Interviewer: The surface this minibinder covers is a stretch of strands, with neighbouring loops and helices, on 8-oxo-dGTP diphosphatase from Chloracidobacterium.

The target sequence is: MVETPQPTTTLVVAAVCVDGPRVLLTQRPPTGRFANQWEFPGGKLHWNEAPEAGLQRELNEELGVQIAVGSPLHIIHYAVDARQAFAVMFYWARITGGAPALRGVQAACWVRPEDMTALDILAPNRPVVARLCQLAARPGGLCPQFD

The starting binder is: SLFKNEDERELFFQMHELGLSFFGDSPDKYRDIFEKKLIALFAEAKEKGESLNKVISKFLQFVQQLVKEAQ

Here is the predicted structure of the unmutated complex.
């Protein structure tokens, strides 16, 4: 298959899933790209899939949970190499059903933003950590936005 | 004003960069197109009380359609 004129950017959705002052992080498997690093849970968006639907699908697949998807919080774009880039759209989220089970991640932890710097967080996710620390310092804490 | 706050304004620019990332070989061709589309979507959302989730979804559909047409 000829690769032109397809874009090099892959769309990814990620959840900033809150429980009070804490946010859910997951640890990547011990093999593969970014092994053992911590990240906000999510995954690749299917073509024509709405971001909210993609988040619900990915968190169910990875953790066995149902979620409410809130407002977008942040978007990052970064190159993996000369031919590949990722655009990651981060959304506020909250678990509405189930409890996290490890279905494709090595671990899952609820972490306060100020404690996230102790984890080996995937480098592109660090701007989101910085933003969460900023929000947590405001009166009233994180204040996740849901319709 | 088009934006409620600085956070919303930053998201606008991040969405614009996201759209251009699909056209890295020819970003100048799309720079004005995506800017105008985002302005229209944010203005429509403000007028109709639509969520930012709808703004993003509509913008992504617009970008994806342009990608398909370019293939």
């Amino acid at each position: 298959m000829v690769e032109t004129p397809q874009p090099t950017t892959t769309l990814v959705v990620a959840a900033v899933c809150v429980d009070g002052p804490r946010v859910l992080l997951t640890q990547r498997p011990p093999t593969g790209r970014f092994a053992n690093q911590w990240e906000f849970p999510g995954g690749k968006l299917h073509w024509n899939e709405a971001p909210e639907a993609g988040l619900q699908r990915e968190l169910n697949e990875e953790l066995g949970v149902q979620i409410a998807v809130g407002s977008p919080l942040h978007i990052i774009h970064y190159a993996v190499d000369a031919r590949q880039a990722f655009a990651v759209m981060f959304y506020w989220a909250r678990i509405t059903g189930g409890a996290p089970a490890l279905r494709g991640v090595q671990a899952a932890c609820w972490v306060r933003p100020e404690d996230m710097t102790a984890l080996d967080i995937l480098a592109p996710n660090r701007p989101v950590v910085a933003r969460l620390c900023q929000l947590a310092a405001r009166p009233g804490g994180l204040c996740p936005q849901f319709d | 004003s088009l934006f409620k706050n600085e956070d919303e304004r930053e998201l606008f620019f991040q969405m614009h960069e996201l759209g251009l990332s699909f056209f890295g070989d020819s970003p100048d061709k799309y720079r004005d197109i995506f800017e105008k589309k985002l302005i229209a979507l944010f203005a429509e959302a403000k007028e109709k009380g639509e969520s930012l989730n709808k703004v993003i979804s509509k913008f992504l559909q617009f970008v994806q359609q342009l990608v398909k047409e370019a293939q």

How do they meet?

Designer: The binder's first and third helices cover a hydrophobic patch that includes target L11, P72, I75 and M89. Every structure and outcome here reflects a computed picture of the interface, with nothing measured in a lab. Each variant is compared with the reference, the best design so far.

Interviewer: What happens with Q to M at position 14, together with A to V at position 70?

Designer: Predicted affinity decreases. Q14, in the first helix, rests on target I75 and hydrogen bonds to its backbone, while A70, in the third, has no lasting contact. The variant cannot be placed reliably. Losing that bond may matter, but the two mutations aren't separated.

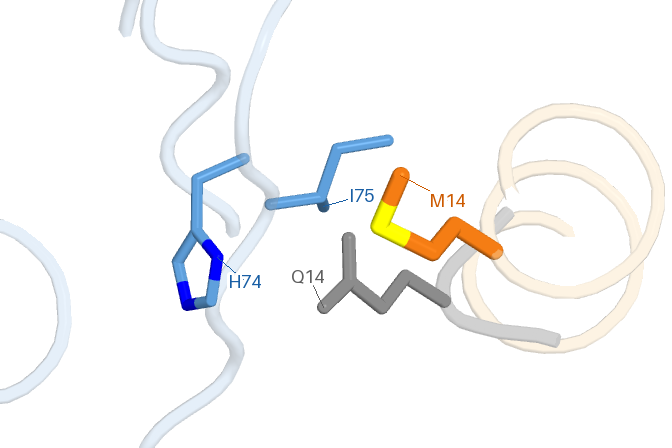
Q to M at position 14 is shown near target H74 and I75, with the old side chain gray, the new one orange and target residues blue. Dashes in these pictures mark polar contacts in a single prediction; some don't hold up in repeat predictions, and the text doesn't count them.

Interviewer: And F to W at position 22?

Designer: It decreases predicted affinity. F22, in the first helix, lies against target T9 and L11. Tryptophan keeps both and adds hydrogen bonds to T9, so the contacts don't explain the loss.

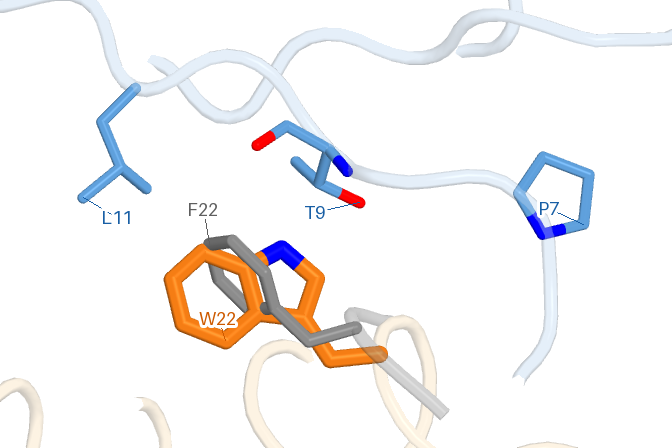
F to W at position 22 appears beside target P7, T9 and L11.

Interviewer: What about G to P at position 24?

Designer: Predicted affinity increases greatly, making this the reference. The loop glycine has no stable contact, and proline only grazes target Q6 and P7. Elsewhere, binder Q14 gains a hydrogen bond and packing with target H74, and binder L18 reaches target I75. Proline restricts the backbone, so it may help seat the first helix.

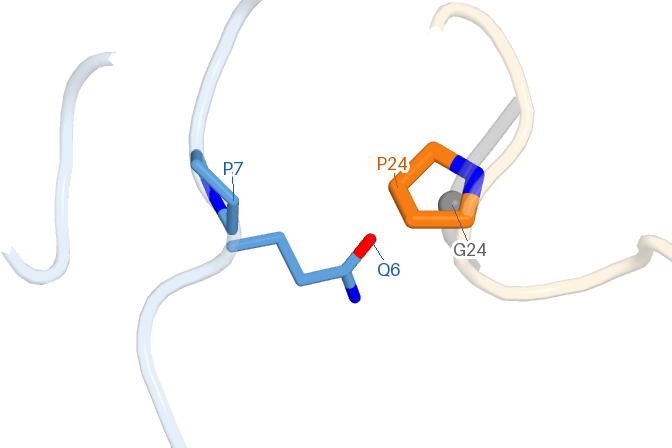
G to P at position 24 is drawn with target Q6 and P7.

Interviewer: How do F to M at position 22 and D to N at position 25 fare together?

Designer: The pair increases predicted affinity, and both carry forward. Flexible methionine covers target T9 and L11 as phenylalanine does, while in the loop, neutral asparagine keeps aspartate's contact with target Q6. Binder Q64 also gains contact with target L11. Neither mutation can take the credit alone.

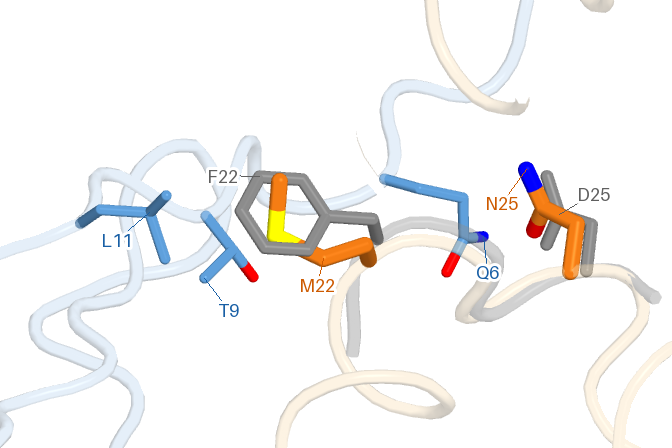
F to M at position 22 and D to N at position 25 appear with target Q6, T9 and L11.

Interviewer: What does M to K at position 22 do?

Designer: Predicted affinity decreases. Lysine keeps contact with target T9 and hydrogen bonds to its backbone, but both this position and binder Q64 lose target L11. That leucine probably favors an uncharged neighbour.

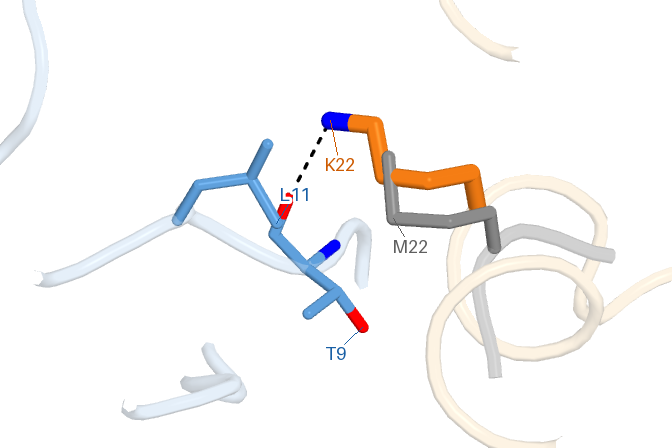
M to K at position 22 is shown against target T9 and L11.

Interviewer: And L to Y at position 52?

Designer: There is a large decrease in predicted affinity. Both residues meet target P72 from the third helix, and binder I56 gains contact with target Y91. The ring may be too bulky, though the contacts don't show that.

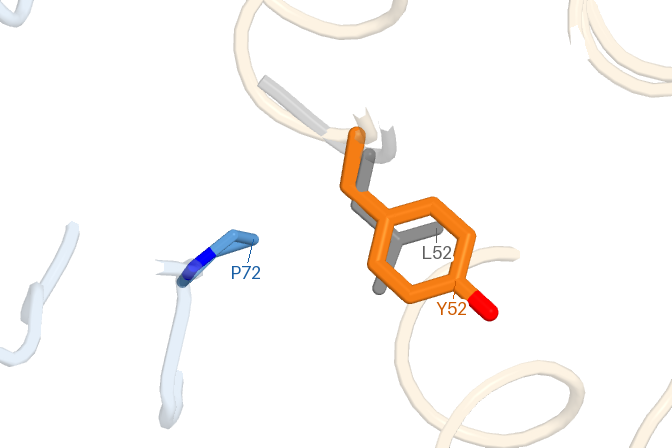
L to Y at position 52 appears beside target P72.

Interviewer: How about D to K at position 7?

Designer: Predicted affinity holds about level, so the reference stays. D7, in the first helix, forms salt bridges with target R131 and R138, whereas lysine merely brushes target S71, P72, R131 and Q145. Those bridges apparently contribute little.

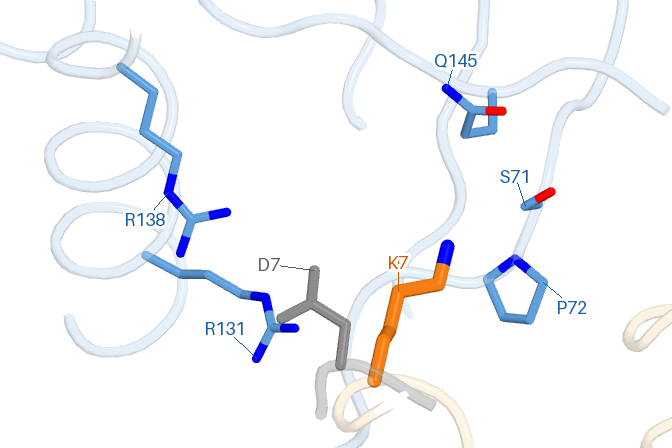
D to K at position 7 is drawn among target S71, P72, R131, R138 and Q145.

Interviewer: What comes of N to Y at position 25?

Designer: A decrease in predicted affinity. Asparagine rests against target Q6, which tyrosine hardly reaches. Binder L18 also loses target L11 and A87, and binder Q64 loses target L11, suggesting that the ring disturbs packing beyond the loop.

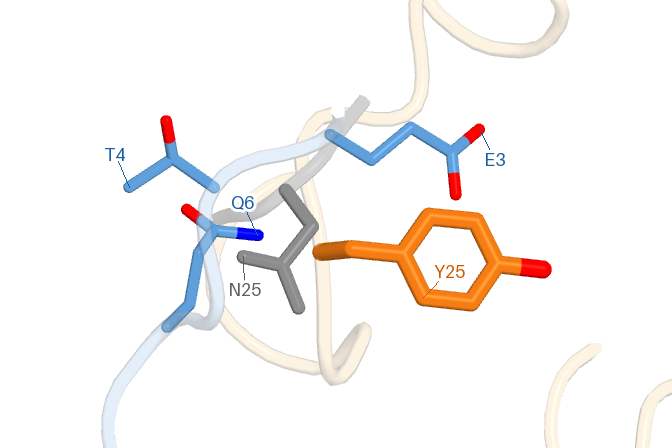
N to Y at position 25 is shown near target E3, T4 and Q6.

Interviewer: And L to D at position 18?

Designer: Predicted affinity decreases sharply. From the first helix, L18 nestles among target L11, I75, A87 and M89. With aspartate, no dependable binding arrangement emerges, plausibly because burying a charge in that greasy patch is costly.

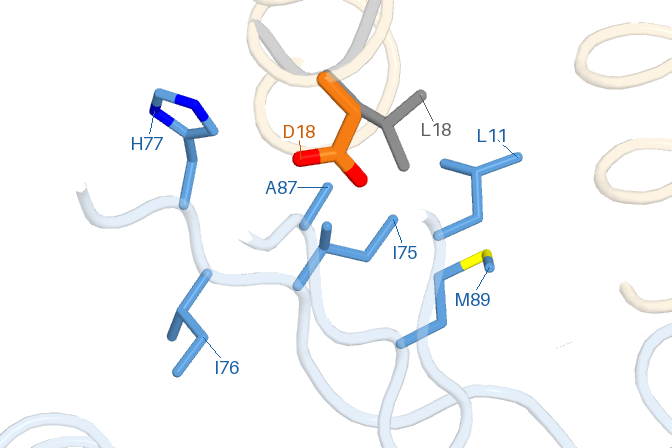
L to D at position 18 is overlaid on the reference pose, with target L11, I75, A87 and M89.

Interviewer: What about D to E at position 7?

Designer: Predicted affinity is essentially unchanged, and aspartate stays. The longer glutamate keeps the salt bridge to target R138 but loses the one to R131, again suggesting a tolerant position.

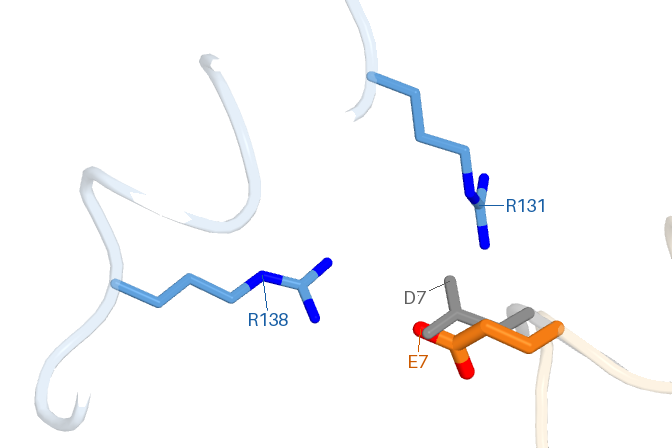
D to E at position 7 appears with target R131 and R138.

Interviewer: How does L to S at position 18 compare?

Designer: It greatly decreases predicted affinity. Leucine's hydrophobic contacts give way to an uncertain placement of the binder. Serine is small and uncharged, so losing the nonpolar side chain seems damaging even without adding a charge.

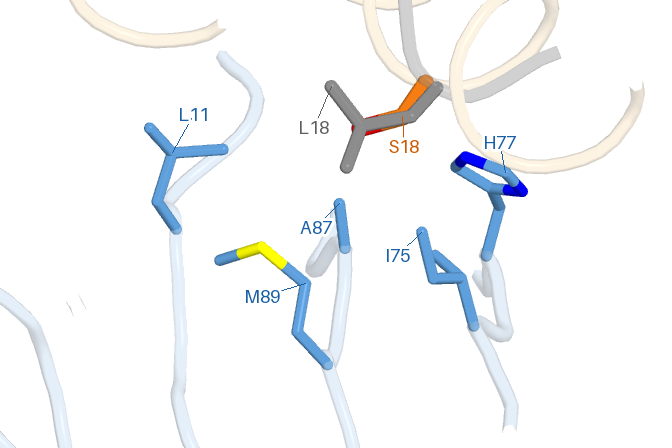
L to S at position 18 is drawn among target L11, I75, H77, A87 and M89.

Interviewer: And N to S at position 25?

Designer: The decrease in predicted affinity is large. Asparagine's contact with target Q6 disappears, and serine finds no consistent partner. It may be too short, though that hardly explains so big an effect.

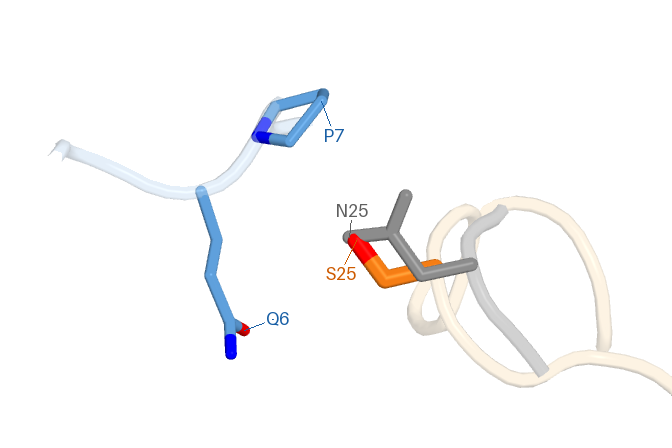
N to S at position 25 is shown near target Q6 and P7.

Interviewer: What happens with L to V at position 52?

Designer: Predicted affinity decreases. Valine still meets target P72, as leucine and tyrosine do, so touching it is not enough. Leucine's length and shape probably fit better.

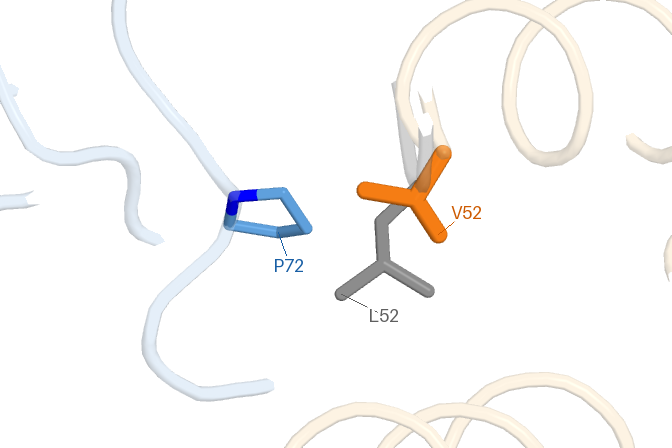
L to V at position 52 appears beside target P72.

Interviewer: And I to L at position 56?

Designer: Predicted affinity increases, and this variant becomes the reference. Isoleucine, in the third helix, only skims target I75, M89 and Y91, while leucine settles against target P72, I75 and M89. Moving the branch one carbon outward seems to fit the same volume more snugly.

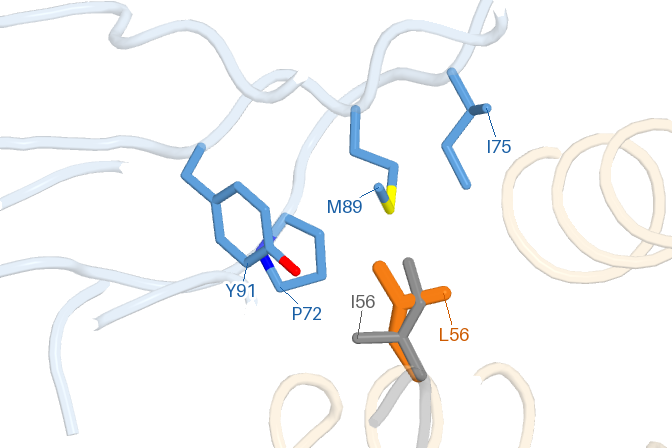
I to L at position 56 is drawn with target P72, I75, M89 and Y91.

Interviewer: What does M to Y at position 15 give?

Designer: A steep decrease in predicted affinity. Both residues contact target I75 from the first helix, but binder L11 loses target H74. Binder N53 also loses its hydrogen bond to target E52 while gaining contact with target Y91. The rigid ring may displace its neighbours.

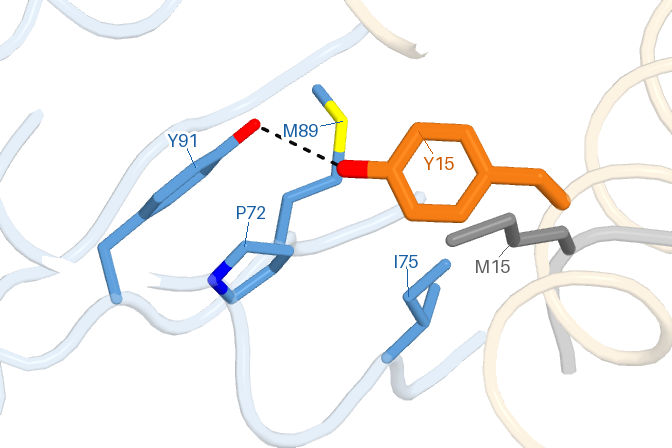
M to Y at position 15 is shown with target P72, I75, M89 and Y91.

Interviewer: How about S to A at position 21?

Designer: Predicted affinity stays about the same, and serine is retained. Either residue, in the first helix, lies against target H77 and hydrogen bonds to target T9. That bond uses the binder's backbone, so the hydroxyl appears dispensable.

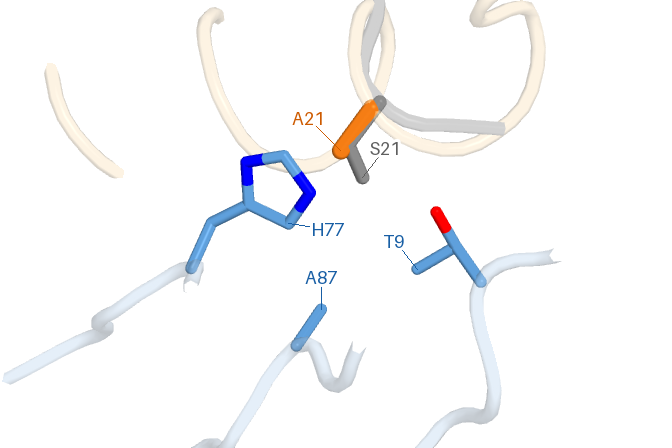
S to A at position 21 appears near target T9, H77 and A87.

Interviewer: And L to W at position 18?

Designer: This decreases predicted affinity greatly. Tryptophan keeps target L11 and picks up A87, but gives up I75 and M89. Binder S21 loses its bond to target T9, binder M22 loses target L11, and binder L11 loses target H74. The large ring probably shifts the helix.

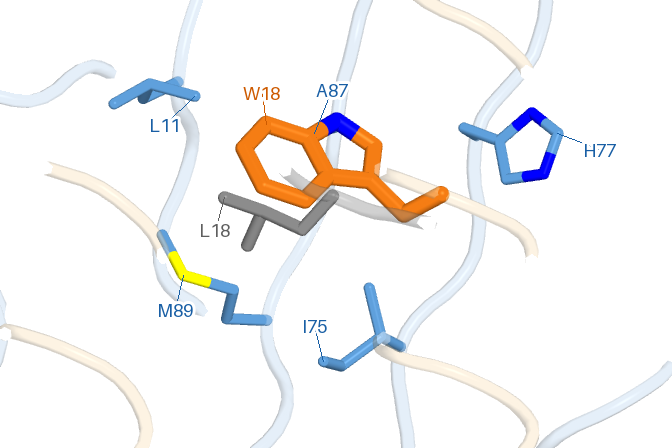
L to W at position 18 is drawn among target L11, I75, H77, A87 and M89.

Interviewer: Which design ranks highest overall?

Designer: The one combining M22, P24, N25 and L56, with a large increase in predicted affinity over the start and a confidently modelled interface.

Its sequence is: SLFKNEDERELFFQMHELGLSMFPNSPDKYRDIFEKKLIALFAEAKEKGESLNKVLSKFLQFVQQLVKEAQ

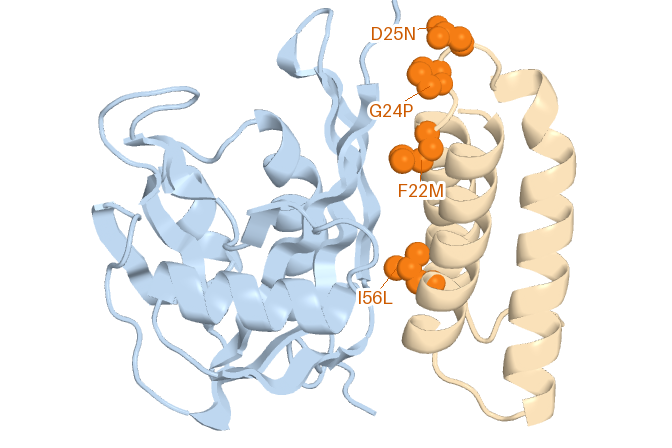
The whole complex shows the target in pale blue and the binder in pale orange, with side chains that differ from the start as orange spheres.

Interviewer: So what does this target want from a binder?

Designer: The predictions favor medium-sized nonpolar side chains over target L11, P72, I75 and M89. On the binder, that means leucine at positions 18, 52 and 56 and methionine at 15 and 22, supported by L11 and L60, which no variant changes. Around that core, binder Q14 and N53 supply hydrogen bonds, and the loop beside target Q6 does best with proline at 24 and asparagine at 25, though the gain from M22 and N25 is seen only jointly. Binder positions 7 and 21 tolerate the mutations tried.

The predictions argue against large rings at binder positions 15, 18, 25 and 52, tryptophan or lysine at 22, shorter side chains at 25 and 52, and small polar or charged residues at 18.